# Mutating a minibinder against an oyster perlucin-like protein

The target was the perlucin-like protein of Saccostrea cucullata.

Target sequence: CSFISLSMYQNTCSQLHSKLAEPMTIEEARFLISYSHTLGHSYWLGISDHVLEGRWEYSSTQTAIKFDMFFPGQPTTGTSENCMIMWYPHGNEWGDEVCSYSYHFVCEQDQTGPANVIG

Starting binder: DEDEDEDEDDRRPVQYRFELVFVPKEEEPPSRRVVQFDLDDEDEDEDEIDELVRRVLKIAKTYAKAMGMTPYIRRYGENGELIEEIFEELR

Modelled complex:
């Protein structure tokens, strides 16, 4: 299934004691957009609508997103683009894309103290 | 069908790895930490890497200030050892 490829990035982040980035505030979302655009590529987020088309969910909690940062005209219509990407040609604003396509990704880690584990 | 695993194979060894870390300023709530940015571009020139790191820190400082945090970047070498920690240097 198409969401299998997003699981690969989730597994990679998990090996770094992390998860795909899930911006839950507008401030964090703006930071990630600027950050990823500075890096010069498109980046996957941990958000998908594979369970129910049009209902975008955070992967870690399986809850609906609280807001979106879609570029005007996004998301596109269709059932094959079920993963959220910060799309470089649109200034890294959000869009939907085929989950099996290869793009960069951002891992983030919740933390409670100094980093003391390096995978 | 030789595609998905080749990318991981080229990136499994730790070559250049950066972590953007946010440290709370005496606040109790948990803070987020961006663990790494995936650089598979060929910016092997140290001056280009330094400039990218500087730009990343500048963006991170704007966000961190609003959140009461202090950002810094950790740089790891090819063997996974910590090489340096880069704070708010303007160069």
């Amino acid at each position: 299934c198409s969401f299998i490829s997003l699981s690969m990035y989730q597994n990679t982040c998990s090996q770094l004691h992390s998860k795909l980035a899930e911006p839950m505030t507008i401030e964090e979302a703006r930071f990630l957009i600027s950050y990823s655009h500075t890096l010069g590529h498109s980046y996957w987020l941990g958000i998908s609508d594979h369970v129910l088309e049009g209902r975008w969910e955070y992967s870690s909690t399986q809850t609906a997103i609280k807001f979106d940062m879609f570029f005007p005209g996004q998301p596109t219509t269709g059932t094959s683009e079920n993963c959220m990407i910060m799309w470089y040609p649109h200034g890294n604003e959000w869009g939907d894309e085929v989950c099996s396509y290869s793009y960069h990704f951002v891992c983030e880690q919740d933390q409670t103290g100094p980093a003391n584990v390096i995978g | 069908d030789e595609d998905e695993d080749e990318d991981e194979d080229d990136r499994r060894p730790v070559q250049y790895r950066f972590e953007l870390v946010f440290v709370p300023k005496e606040e109790e709530p948990p803070s987020r930490r961006v663990v790494q940015f995936d650089l598979d571009d060929e910016d092997e020139d140290e001056d280009e890497i330094d400039e990218l790191v500087r730009r990343v820190l500048k963006i991170a400082k704007t966000y961190a200030k609003a959140m009461g945090m202090t950002p810094y970047i950790r740089r790891y070498g090819e063997n996974g050892e910590l090489i340096e920690e880069i704070f708010e240097e303007l160069r």

All structures and outcomes here were computed by a predictive model rather than measured, and real binding may differ.

## Round 1: R11L

The loop mutation R11L left the ranking essentially unchanged. Neither the binder's Arg11 nor the leucine replacing it made lasting contact with the target, which probably explains the indifference. The starting design remained the running best.

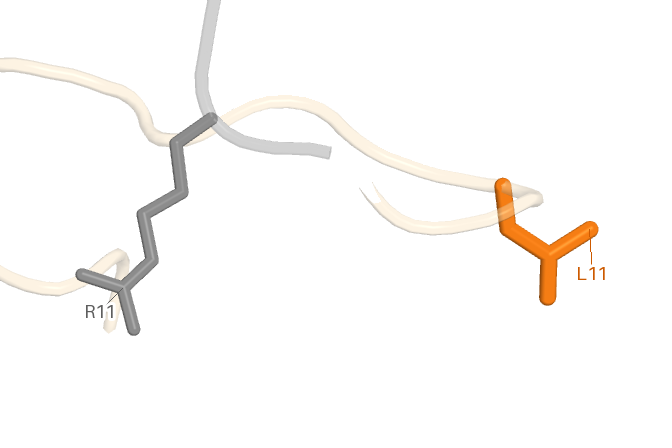
R11L, with the old binder overlaid on the new pose, shows the old side chain in gray and the new in orange, while target residues, blue in close-ups, are too distant to appear. Throughout, dashed lines are the polar contacts of just the one model drawn; a bond that most other predictions lack is treated as absent in the text.

## Round 2: F37Y and V56F

Together, F37Y in the second strand and V56F in the first helix ranked far worse and were discarded. The binder's Phe37 had rested against target Tyr35 and Leu39, and its Val56 against the same tyrosine. The mutant could not be placed reliably. Enlarging both side chains may have crowded this patch, though neither mutation could be blamed individually.

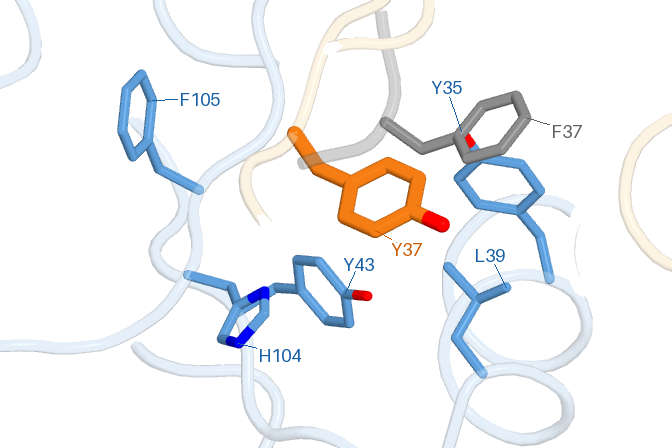
F37Y is shown with target Tyr35, Leu39, Tyr43, His104 and Phe105.

## Round 3: D38L

D38L, in the second strand, ranked better and became the running best. The binder's Asp38 had hydrogen-bonded to target His104 through both backbone and side chain, whereas leucine lay against target Phe105. The binder also shifted, bringing its Arg17 onto target Leu16. Covering nonpolar surface may have been worth more than hydrogen bonds for which water competes.

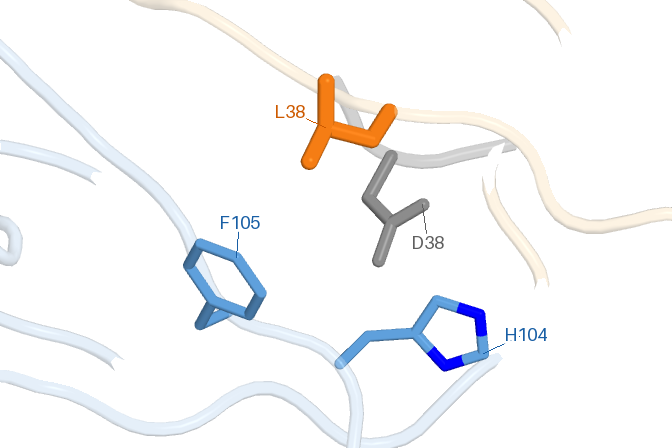
D38L is shown beside target His104 and Phe105.

## Round 4: F37W and Y63S

Pairing F37W with the helix mutation Y63S was expected to hurt greatly, and neither was kept. The binder's Phe37 had touched target Tyr35 and Leu39, while its Tyr63 had covered target Glu27, Glu28 and Phe31. No dependable arrangement emerged for the mutant. Tryptophan may have been too bulky, serine too small, or both.

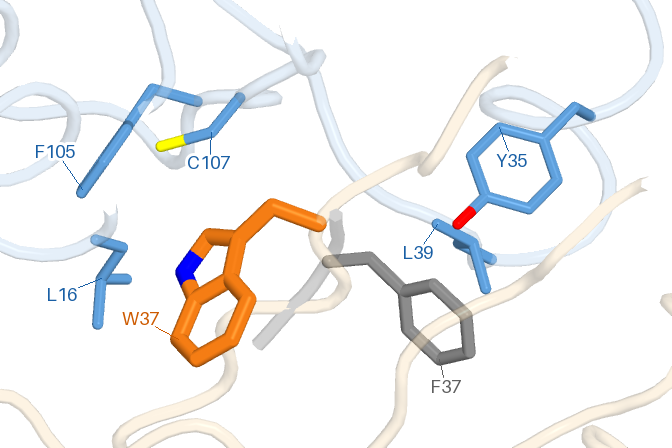
F37W appears with target Leu16, Tyr35, Leu39, Phe105 and Cys107.

## Round 5: F37L

With F37L the design ranked better, so this mutation joined D38L in the running best. Leucine kept the phenylalanine's contacts with target Tyr35 and Leu39. In addition, binder Gln36 now met target Cys107, and binder Met67 reached target Glu27. A smaller but still hydrophobic side chain plausibly let the surrounding surfaces settle together.

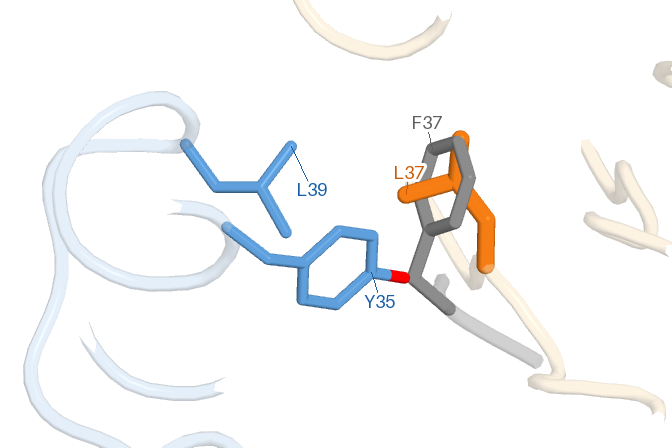
F37L is shown against target Tyr35 and Leu39.

## Round 6: I59M

I59M, in the first helix, ranked far worse than the running best. The binder's Ile59 had touched target Phe31 and Ser34, whereas methionine touched Ser34 and Thr38. Binder Ala60 gained contact with target Phe31, and binder Asp40 lost a hydrogen bond to target His104. Compact, branched isoleucine may have fitted beside the aromatic ring better than flexible methionine.

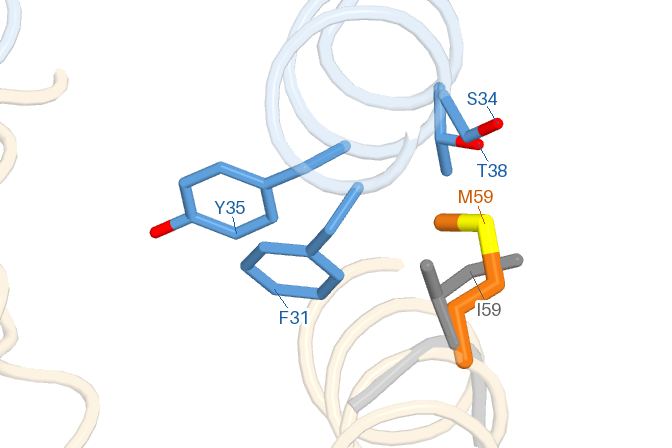
I59M appears with target Phe31, Ser34, Tyr35 and Thr38.

## Round 7: V34L

The second-strand mutation V34L was expected to hurt and was dropped. The backbone of binder Val34 had hydrogen-bonded to that of target Gln109. Leucine instead pressed against target Phe31, Leu32 and Glu108, while binder Arg32, Val35 and Leu38 lost their packing against target Gln111, Tyr35 and Leu16, respectively. Accommodating the longer side chain apparently disturbed the strand along its length.

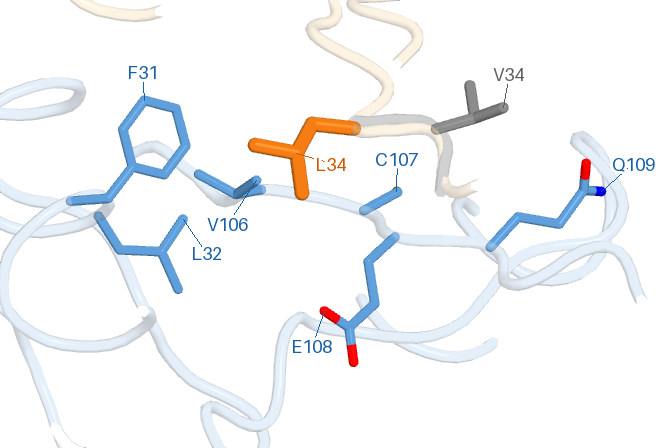
V34L is shown among target residues including Phe31, Leu32, Glu108 and Gln109.

## Round 8: L37T

L37T ranked worse, so leucine stayed. Threonine preserved the contacts with target Tyr35 and Leu39, hydrogen-bonded to that tyrosine and also reached target Tyr43, but binder Leu38 parted from target Leu16. The new hydrogen bond probably did not repay the cost of putting a small polar residue in a hydrophobic patch.

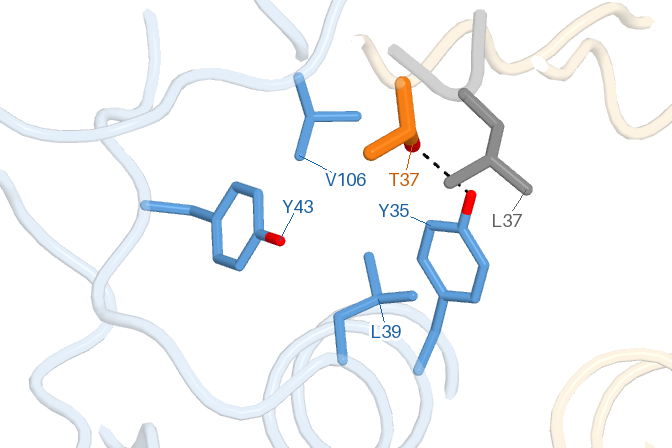
L37T appears with target Tyr35, Leu39, Tyr43 and Val106.

## Round 9: R33D

Reversing a charge in the second strand with R33D made the design rank far worse. Binder Arg33 had lain against target Glu28 and formed a salt bridge with it; aspartate touched target Gln111 instead. The binder moved, and its Arg17, Arg32 and Met67 lost packing contacts. Target Glu28 would be expected to repel another carboxylate.

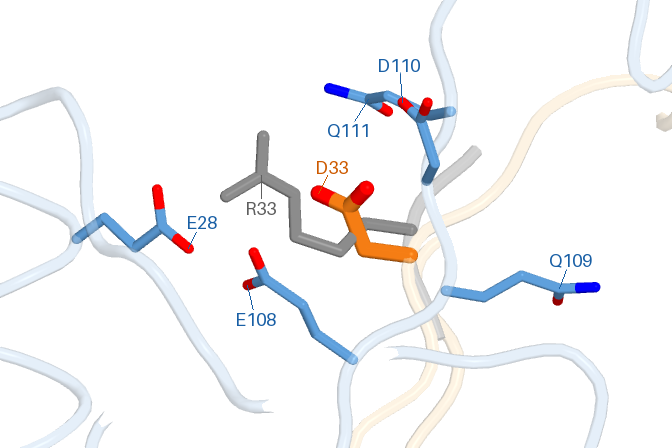
R33D is shown with target Glu28, Glu108, Gln109, Asp110 and Gln111.

## Round 10: R33A

R33A also ranked far worse than the running best. Alanine gave up the salt bridge and touched target Gln111. The binder shifted, gaining contacts with target Leu16 and Cys107 but losing others, including the backbone bond between its Val34 and target Gln109. Since a neutral residue fared badly too, losing arginine seemed sufficient to do harm, even without repulsion.

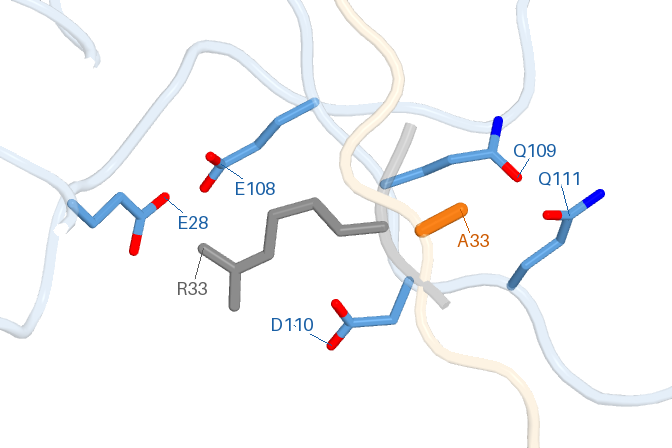
R33A is shown with target Glu28, Glu108, Gln109, Asp110 and Gln111.

## Round 11: L39N

L39N, farther along the strand, was expected to hurt badly and was rejected. The binder's Leu39 had only grazed the target's own Leu39. Asparagine found no lasting partner, and binder Met67 lost contact with target Glu27. These modest changes did not explain so large a drop.

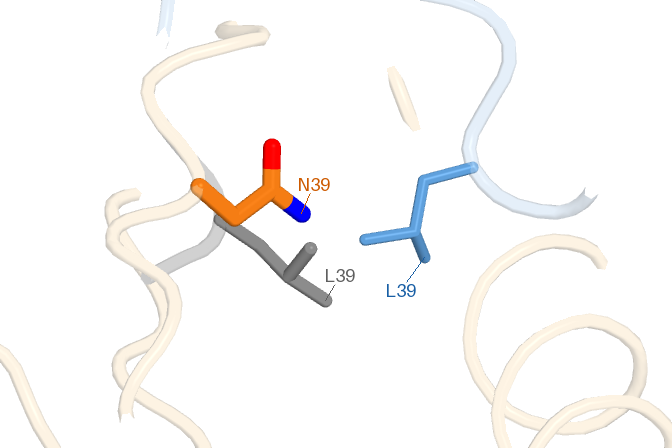
The binder's L39N mutation appears beside target Leu39.

## Round 12: R33Q and V34T

The combination of R33Q and V34T ranked far worse. Binder Arg33 and Val34 had supplied the salt bridge to target Glu28 and the backbone bond to target Gln109, but the mutant's placement was too uncertain to interpret. Losing arginine could account for the result, as rounds 9 and 10 suggested, although V34T may have contributed.

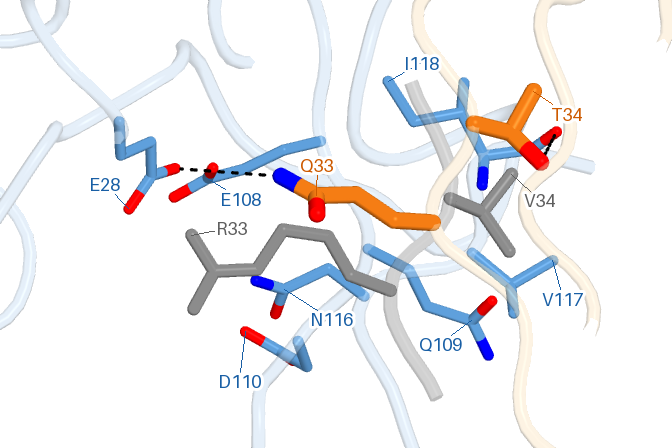
R33Q and V34T are shown with target residues including Glu28, Glu108, Gln109 and Asp110.

## Round 13: Y63T

On its own, the helix mutation Y63T ranked far worse. Binder Tyr63 had spanned target Glu27, Glu28 and Phe31, and with threonine there the prediction gave no trustworthy complex. A short side chain probably could not replace the broad ring, suggesting that Y63S could have done harm in round 4.

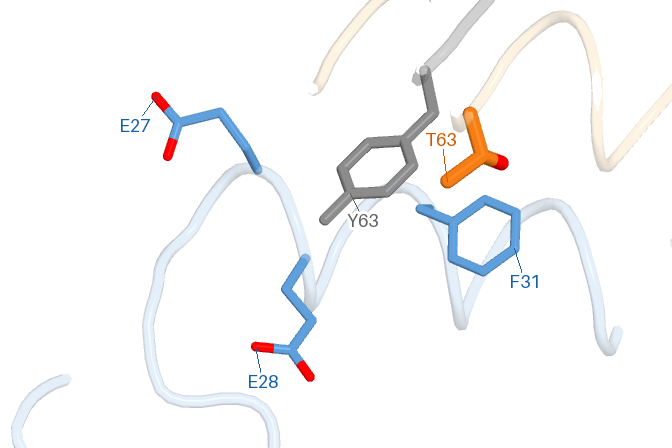
Y63T, overlaid on the earlier design's pose, appears with target Glu27, Glu28 and Phe31.

## Round 14: R33H and A60F

R33H with the helix mutation A60F was expected to hurt severely, and the running best stood. Binder Arg33 had paired with target Glu28, and binder Ala60 had just brushed target Phe31; the mutant had no reliable position. Histidine, shorter and mostly neutral, may have failed to replace arginine, or phenylalanine may have crowded the interface.

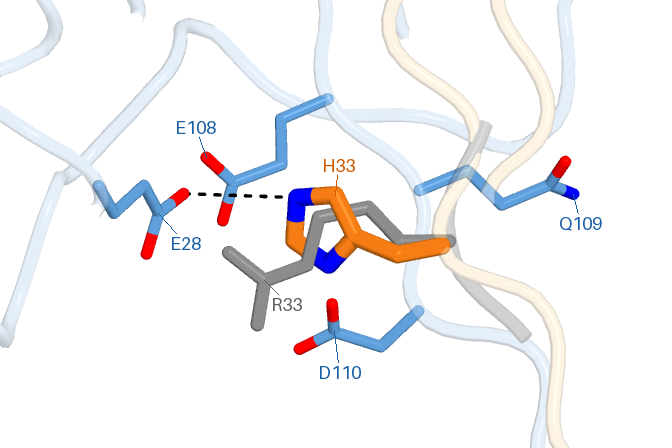
R33H is shown with target Glu28, Glu108, Gln109 and Asp110.

## Round 15: L20Q and L38M

Introducing L20Q in the first strand alongside L38M in the second gave a design that ranked far worse. Binder Leu20 had sat against target Phe31, whereas glutamine only skimmed Phe31 and Tyr35. Binder Met38 kept the contact leucine now made with target Leu16 and added Phe105. The binder shifted, its helix gaining contacts with target Tyr35 and Leu39. Poorer hydrophobic cover of target Phe31 was a plausible cause, but neither mutation was tested alone.

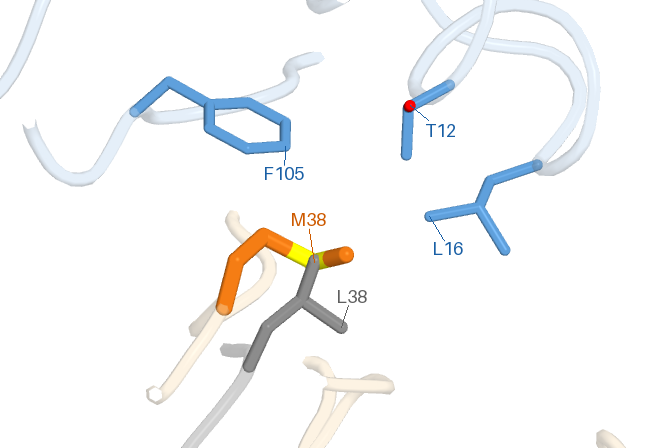
L38M appears with target Thr12, Leu16 and Phe105.

## Round 16: D7N and R32S

The loop mutations D7N and R32S together ranked better, and both entered the running best. Binder position 7 had no persistent contact before or after. Binder Ser32 kept the arginine's backbone bond to target Gln111 but not its packing. Binder Val34 now lay against that glutamine and binder Ser31 against target Thr112, while binder Asp40 lost its bond to target His104. Serine may have let the loop fit more closely, although a contribution from D7N could not be excluded.

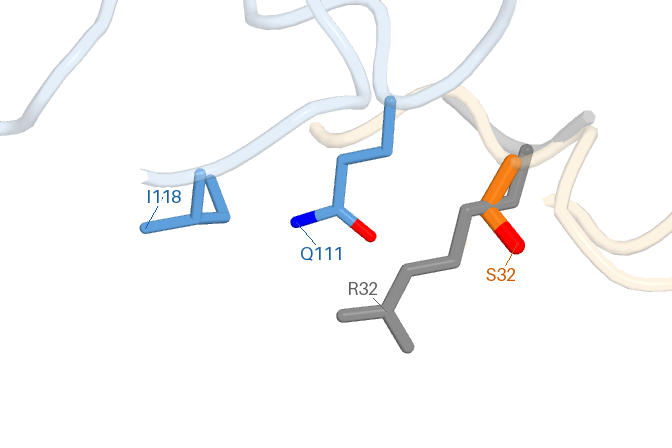
R32S is shown with target Gln111 and Ile118.

## Round 17: R11L and E51A

Adding R11L and the helix mutation E51A made no appreciable difference, and neither was retained. Unlike the arginine, binder Leu11 reached target Phe105, but only faintly. Binder position 51 made no stable contact as either residue. Both sites appeared peripheral.

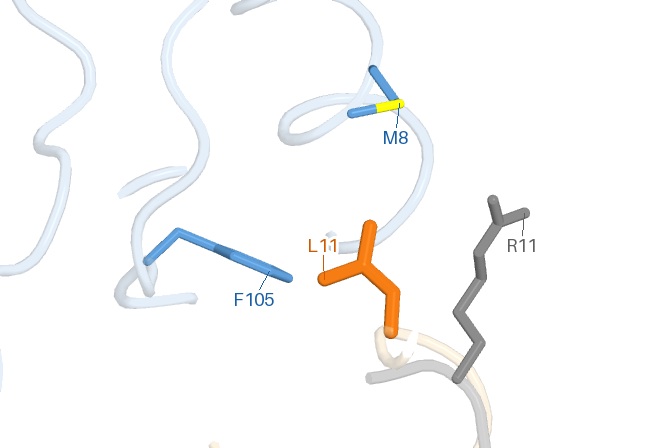
R11L, with the old binder overlaid on the new pose, appears near target Met8 and Phe105.

## The design with D7N, R32S, F37L and D38L

The overall best came from round 16. It ranked far better than the starting design, and its interface was predicted with confidence.

Final binder: DEDEDENEDDRRPVQYRFELVFVPKEEEPPSSRVVQLLLDDEDEDEDEIDELVRRVLKIAKTYAKAMGMTPYIRRYGENGELIEEIFEELR

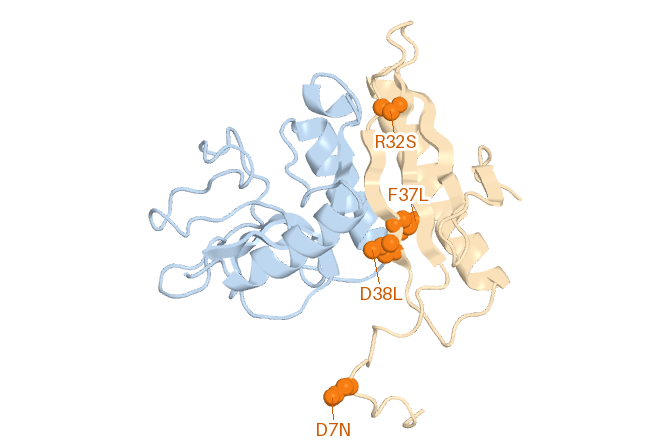
The final complex shows the target in pale blue and the binder in pale orange, with mutated side chains as orange spheres.

## What this target wanted from a binder

The predictions favored a strand and adjoining loop that paired with the target's backbone, joining binder Ser32, Val34 and Gln36 to target Gln111, Gln109 and Cys107. Along this stretch of the binder they favored arginine at 33 opposite target Glu28, compact valine at 34, and leucines at 37 and 38 against target Tyr35, Leu39 and Leu16. Leucine was also preferred to asparagine at binder position 39, for unclear reasons, while serine at 32 was supported only together with D7N.

The predictions also favored keeping a largely hydrophobic cover over the target helix running from Glu27 to Leu39. Binder Leu20, Phe22, Leu52, Val56, Ile59 and Tyr63 contributed to it, with the clearest evidence for branched isoleucine at 59 and a large aromatic ring at 63.

Changes to avoid, by these predictions, were replacing binder Arg33, shortening Tyr63, lengthening Val34 or Ile59, and making position 37 or 39 polar. Extra bulk at 37, 56 or 60 and polarity at 20 were also suspect, though tested only in pairs. New contacts alone did not ensure a better ranking, since several mutations gained them while giving up others.